# Side-chain swaps in a minibinder against a peroxiredoxin

The starting design is a helical minibinder of 90 residues, and the modelling cannot say with confidence how it sits on its target, a thioredoxin-dependent peroxiredoxin from the Terrabacteria group. None of these binders has been made or assayed, so all structures and effects on binding are predictions.

Target sequence: MTLIEVGAEAPDFSLKNDEGEGFHLADLRGFVRAMLIFYPKDFTPGCTDQLIQVRRNIEPLRGAGIEPIGVNPDDAESHKAFRKEHALNFDLLVDEDAQVAHLYGAIKPDGEGIQRSVVIVGKVGKVIFAEHGAPPWQRILSVMRKTDDVPAPVS

Starting design: DDEDEADAGNPNAQLTEEEQALLLKFFDAYANYMDGNLEEADRLLAEFTGEERVRLKKLKRRFFRNAELRKQQRELRQTFMKEYRRRKRQ

Structure prediction before any mutation:
């Protein structure tokens, strides 16, 4: 399975966050870019380090119209504890059975679990960034400065 | 703006009538943009005053932090889009 490609129509989805509130990807259309952070497991050192870096740099990301959103199959109780322990300041979504990760191709080559990936969905619903791993926020912002995906008044 | 921070997570947050009207105006422009009606979308976007643009940016920031406001915006958009598509088919 391969990661979704830049330019593809982003698959729509709805998931619940750690508080049981619905998150609906289409709600962000025209307003913000959704930075979907597919990560394997709450509390592991690599995932923790990645999400702490997003937390620390959330203001530049949000200033560029990017909303970070963590996505993995751990349950709401795990997500809530993880967010609280590390003071994470963005939503973590409960992706039961990794269904959304499969839609985006954020699955290891052997099919066994989530491949750490970042996918950014632009304001018109197309993928504008897609990379495995934990790309640094400065690289993400550099790429986003070159993207023209919504008329100026909504930027 | 402290309103953006103070409103985070409030389940009783409400879009005002003025905010709803602003969103409907935006939805019209955005829907035309997505349909490829670029001249109409540009005309509709140009009708936003500087004050309205500031208010829309402020409202965008509130949506980052408030799931209830996102839900209200979604419901408003869905209702608008049903009527918009009906009108455009005629």

Each candidate is made from the best design so far, called the reference, and is compared with it. Swaps always refer to binder residues.

## Candidate 1: R53Q

Arg53, in binder helix 4, becomes a shorter, neutral glutamine. With the starting design unplaced, the arginine has no known partners on the target.

Predicted affinity falls, and the starting design remains the reference. The candidate has no reliable placement either, so contacts cannot explain the loss.

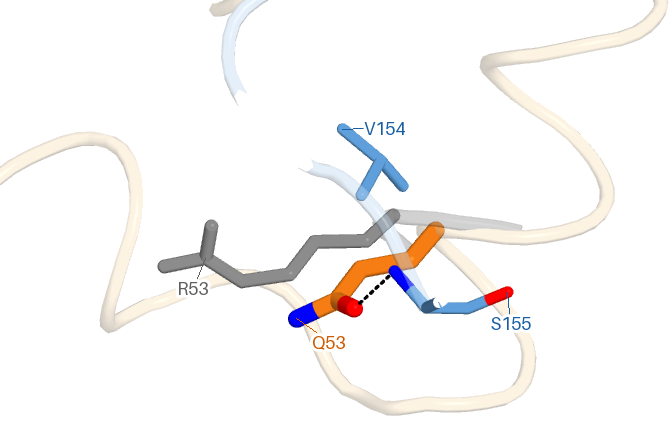
R53Q near target Val154 and Ser155, with the old binder laid onto the new pose, the old side chain gray, the new one orange and target residues blue. Each close-up shows one of several predicted models, with close polar atoms joined by dashes; the text counts only contacts that most of the models share.

## Candidate 2: K57V

One turn further along helix 4, the flexible, charged Lys57 gives way to a small hydrophobic valine. The lysine's contacts are likewise unknown.

This candidate ranks lower and is set aside. Its position on the target stays uncertain, which leaves the cause open.

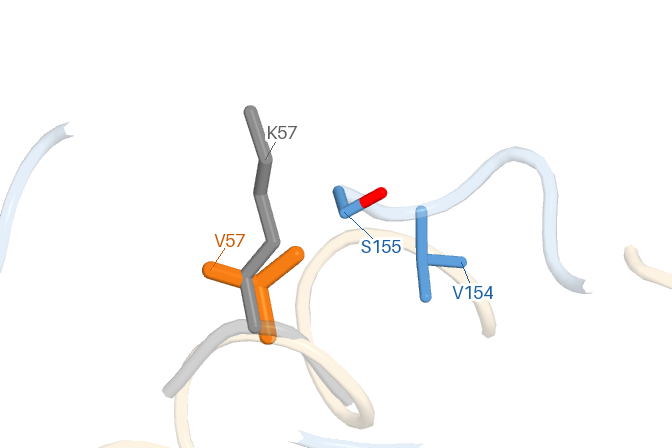
K57V beside target Val154 and Ser155.

## Candidate 3: Y30F

Tyr30, in binder helix 2, loses its hydroxyl and keeps its ring. No contacts can be assigned to the tyrosine.

Predicted affinity rises, and Y30F is carried forward. The binder now has a defined pose, with Phe30 against target Arg29, Gly30, Val124 and Val150. An aromatic ring plausibly suits these valines and the backbone exposed at the glycine. Without an earlier pose to compare, however, the contacts do not show why removing the hydroxyl helps.

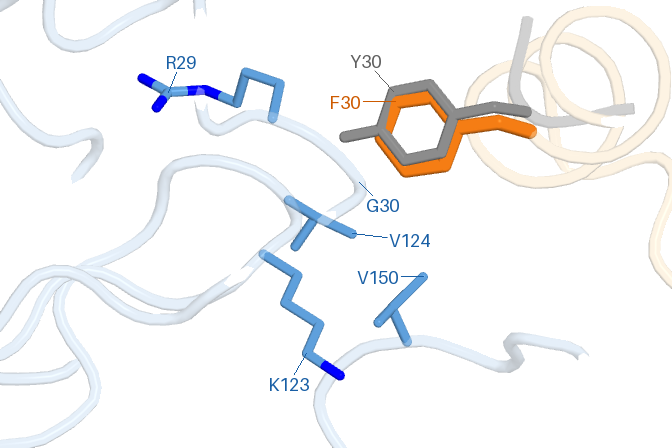
Y30F among target Arg29, Gly30, Lys123, Val124 and Val150.

## Candidate 4: R77Q

Arg77, in binder helix 5, only grazes target Ala26, Asp27, Arg29 and Phe31. Glutamine keeps the position polar but removes its charge.

The swap is expected to reduce affinity sharply and is dropped. The binder can no longer be placed reliably. Arginine's reach, or its positive charge near target Asp27, may matter more than such light contacts suggest.

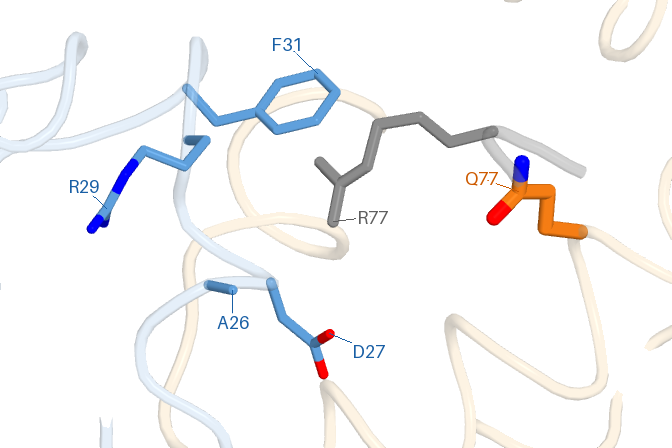
R77Q, with the variant laid onto the earlier design's pose, near target Ala26, Asp27, Arg29 and Phe31.

## Candidate 5: M34Q

Met34, in binder helix 2, rests against Val124 in a target loop. Glutamine is similar in size but ends in a polar amide.

The candidate ranks far lower, so methionine stays. No dependable pose remains. A likely reason is that valine offers a hydrophobic surface, with no side-chain hydrogen bonds to repay an amide for leaving water.

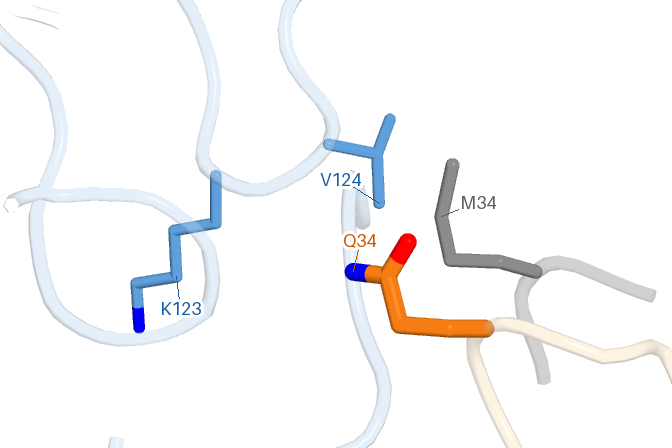
M34Q, superimposed on the earlier design's pose, beside target Lys123 and Val124.

## Candidate 6: R70K

From binder helix 5, Arg70 donates a hydrogen bond to the backbone of target Gly22. Lysine preserves the positive charge.

Predicted affinity falls, and the reference is unchanged. The pose becomes uncertain. Charge alone seems insufficient here, perhaps because arginine's longer reach and flat guanidinium group meet the backbone more readily.

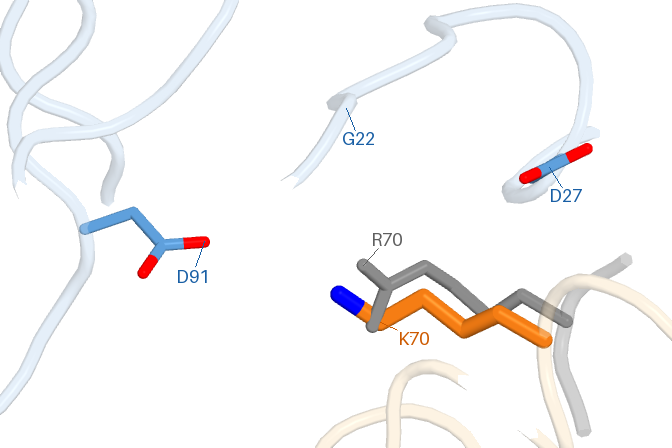
R70K with target Gly22, Asp27 and Asp91.

## Candidate 7: F64V

Phe64, in binder helix 4, lies against target Leu28, Val32 and Glu67. Valine is also hydrophobic, but much smaller.

This swap is expected to enhance affinity greatly, and it joins Y30F in the reference. Val64 still touches target Val32 and Glu67, though it loses Leu28. The contacts alone do not explain the gain. One possibility is that the ring crowds the interface and valine lets the helix settle more comfortably.

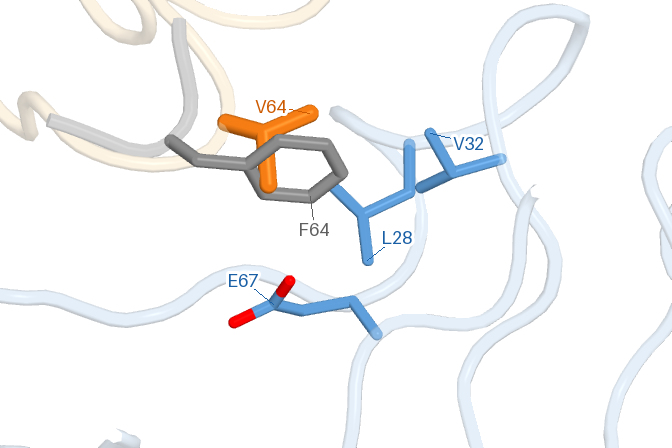
F64V facing target Leu28, Val32 and Glu67.

## Candidate 8: F27W, K60Y and R70N

Binder Phe27 in helix 2 and Lys60 in helix 4 both touch target Phe31, and they become the bulkier tryptophan and tyrosine. Binder Arg70, which hydrogen-bonds to the target's Gly22 backbone and leans on its Asp27, shortens to asparagine.

Predicted affinity falls steeply, and none of the swaps is kept. The binder loses its defined placement. Crowding around target Phe31 and lost reach at binder position 70 are both plausible, but their effects cannot be separated.

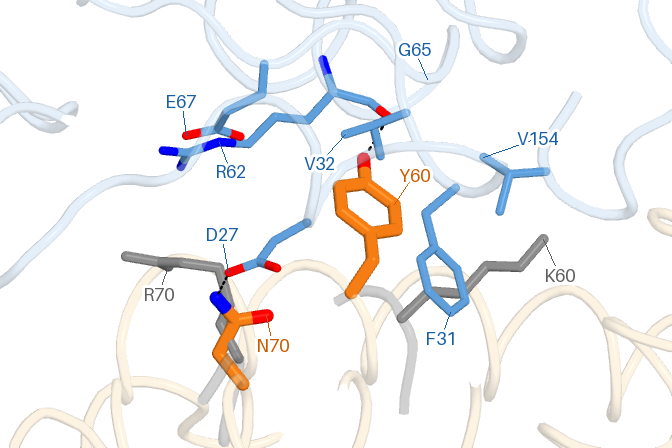
K60Y and R70N with target residues including Asp27, Phe31, Val32 and Glu67.

## Candidate 9: R74H

Arg74, in binder helix 5, lies against target His24 and Asp27 and forms a salt bridge with the aspartate. Histidine is shorter and mostly uncharged at neutral pH.

The result ranks far lower, and arginine is retained. His74 touches the same residues, but a hydrogen bond replaces the salt bridge. Binder Arg70 also shifts, leaving target Gly22 and Asp27 to pair with target Asp91. The loss probably reflects the missing charge at position 74, perhaps compounded by this rearrangement.

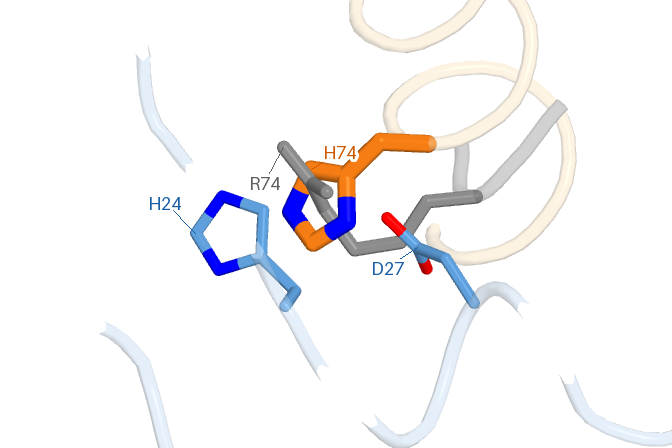
R74H against target His24 and Asp27.

## Candidate 10: L23R

Leu23, in binder helix 2, is among the side chains around target Phe31. The swap puts a long, charged arginine there.

A large reduction in affinity is expected, so the reference stands. The candidate has no trustworthy pose, possibly because a charge is costly to bury in this largely hydrophobic cluster.

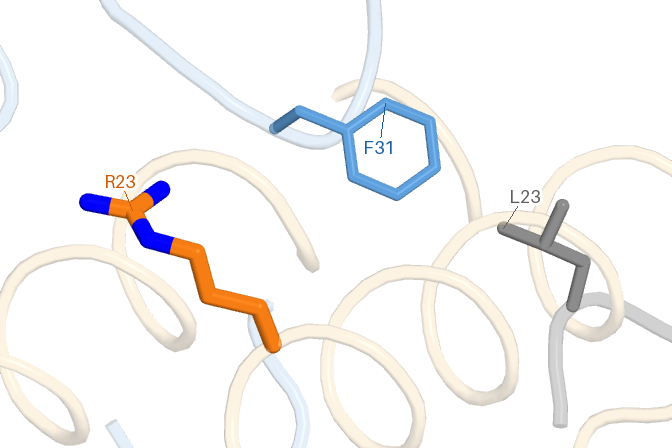
L23R, with the variant placed on the earlier design's pose, next to target Phe31.

## Candidate 11: R77L

In the current reference, binder Arg77 hydrogen-bonds to the backbone of target Arg29. It is replaced by nonpolar leucine.

Predicted affinity falls, and the swap is discarded. Leu77 makes no lasting contact with the target, and binder Gln73 loses its hydrogen bond to the target's Asp27 backbone. Taken with R77Q, this suggests that a long, charged donor helps hold this part of helix 5 in place.

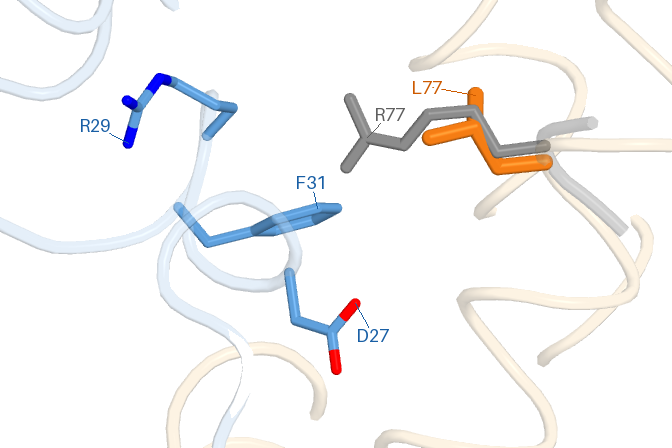
R77L near target Asp27, Arg29 and Phe31.

## Candidate 12: F30Y

Binder Phe30 now sits against target Arg29, Gly30 and Val124. This swap restores the starting tyrosine, this time alongside binder Val64.

The candidate ranks about level with the reference, which keeps phenylalanine. Tyr30 holds the same contacts and adds a hydrogen bond to the backbone of target Lys123. That bond may only repay the cost of taking the hydroxyl out of water. Phenylalanine's earlier advantage thus appears to depend on the rest of the design.

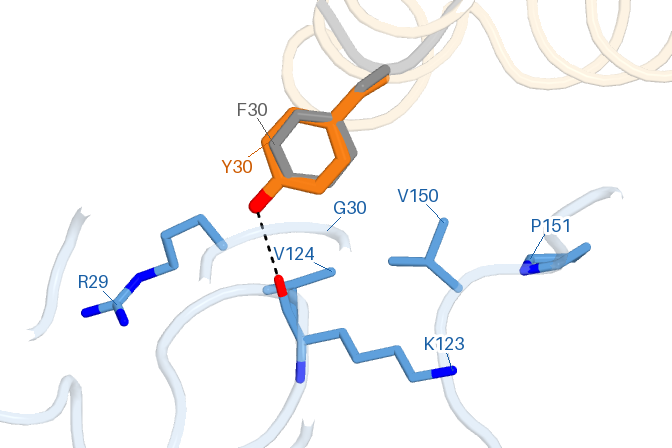
F30Y among target Arg29, Gly30, Lys123, Val124, Val150 and Pro151.

## Candidate 13: L23P, Y33M and R53V

In binder helix 2, Leu23 touches target Phe31, and Tyr33 covers target Val124 and Pro151. In helix 4, Arg53 meets target Val154. They become proline, methionine and valine, respectively.

Together the swaps are expected to reduce affinity severely, and all are dropped. Pro23 hardly reaches target Phe31, Met33 keeps only target Pro151, and Val53 meets target Pro153. Binder Gln73 and Arg77 lose their hydrogen bonds to the target backbone, although Arg77 gains a salt bridge with target Asp27. Proline may distort helix 2, and thinner packing may add to the loss, but no single swap can be blamed.

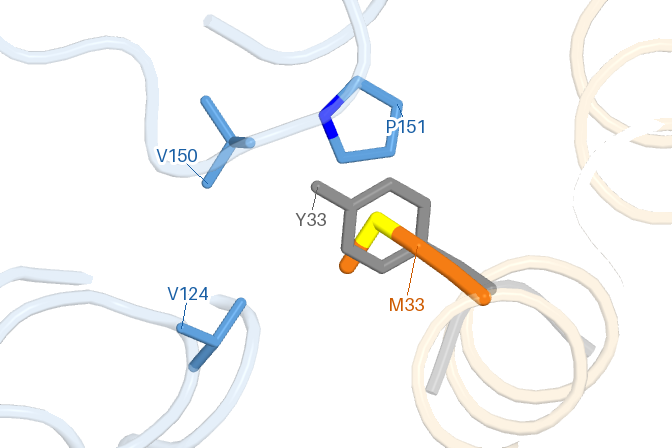
Y33M with target Val124, Val150 and Pro151.

## Candidate 14: N37D, D42K and F63V

Binder Asn37, in a loop, and Asp42, in helix 3, have no persistent target contacts, and they become aspartate and lysine. Phe63, in helix 4, touches target Phe31 and shrinks to valine.

This candidate ranks higher, and all three swaps enter the reference. Asp37 and Lys42 still have no regular partner on the target, while Val63 keeps the contact with target Phe31. Binder Lys60 gains a hydrogen bond to the target's Gly30 backbone, and binder Val64 now also reaches target Leu28 and Phe31. A smaller residue at 63 may let helix 4 fit more closely, though the charge changes could contribute too.

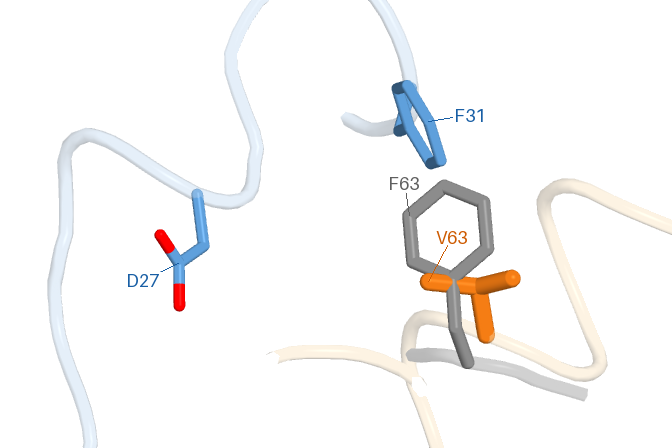
F63V beside target Asp27 and Phe31.

## Candidate 15: F30V, Y33I and A67K

Binder Phe30 contacts target Arg29, Gly30 and Val124, while binder Tyr33 contacts target Val124 and Pro151. Both rings give way to branched aliphatic side chains. In helix 5, Ala67, which touches target Glu21, becomes lysine.

Predicted affinity falls a long way, leaving the reference as it is. Val30 reaches only target Gly30, Ile33 keeps the tyrosine's partners, and Lys67 adds a salt bridge with target Glu21. Binder Met34 picks up target Arg29, but binder Phe26 loses target Phe31. Lost aromatic packing may outweigh the new salt bridge, although none of these swaps is tried alone.

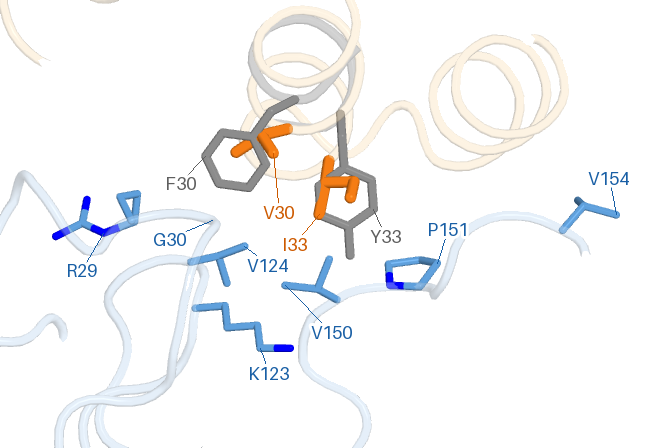
F30V and Y33I with target residues including Arg29, Gly30, Val124 and Pro151.

## Candidate 16: V63I

Val63, in binder helix 4, rests on target Phe31. Isoleucine enlarges it by one carbon.

Predicted affinity is essentially unchanged, and valine stays. Ile63 makes the same contact, suggesting that there is room for either side chain.

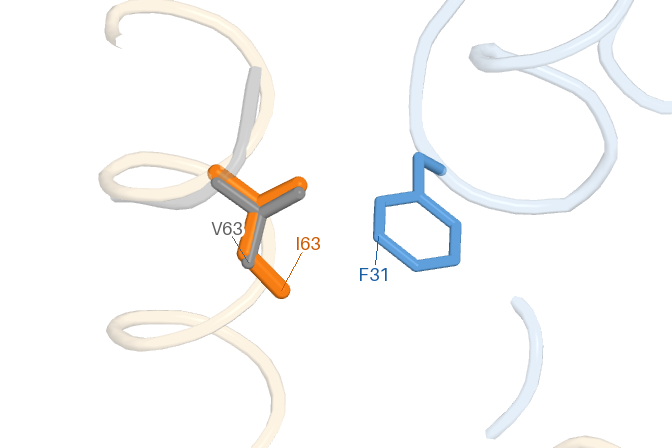
V63I against target Phe31.

## The final design: Y30F, N37D, D42K, F63V and F64V

Candidate 14 is the best overall. It ranks far higher than the starting design, and its interface is predicted with confidence.

Final sequence: DDEDEADAGNPNAQLTEEEQALLLKFFDAFANYMDGDLEEAKRLLAEFTGEERVRLKKLKRRVVRNAELRKQQRELRQTFMKEYRRRKRQ

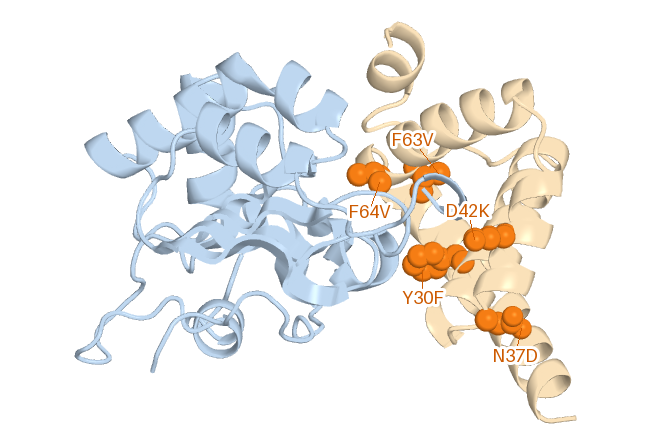
The whole final complex, with the target pale blue, the binder pale orange and the side chains that differ from the start as orange spheres.

## What this target wants from a binder

The predictions favor a largely hydrophobic cradle for the target's loop residue Phe31, built from binder Leu23, Phe26, Phe27, Val63 and Val64, with Lys60 and Gln73 alongside. Compact side chains suit the helix 4 side. Valine is strongly preferred to phenylalanine at 64, and valine and isoleucine do about equally well at 63. Arginine at 23 is strongly disfavored.

Around target Val124, the predictions favor binder Met34 over polar glutamine, along with an aromatic ring at 30 and probably at 33. Once Val64 is present, either phenylalanine or tyrosine serves at 30. Binder Leu45 extends the hydrophobic contact to target Pro153 and Val154, but is never varied.

Along helix 5, the predictions favor arginines: Arg70 for the backbone of target Gly22, Arg74 for the salt bridge with target Asp27, and Arg77 for the backbone of target Arg29. Every replacement tried at these positions ranks lower, even lysine at 70. Binder Glu5 and Arg65 remain close to like charges, target Glu59 and Arg62 respectively, with unknown effect.

On the weaker evidence of combined swaps, the predictions also argue against proline in helix 2, extra bulk at binder positions 27 and 60, and removing the rings at 30 and 33, even when a new salt bridge appears elsewhere.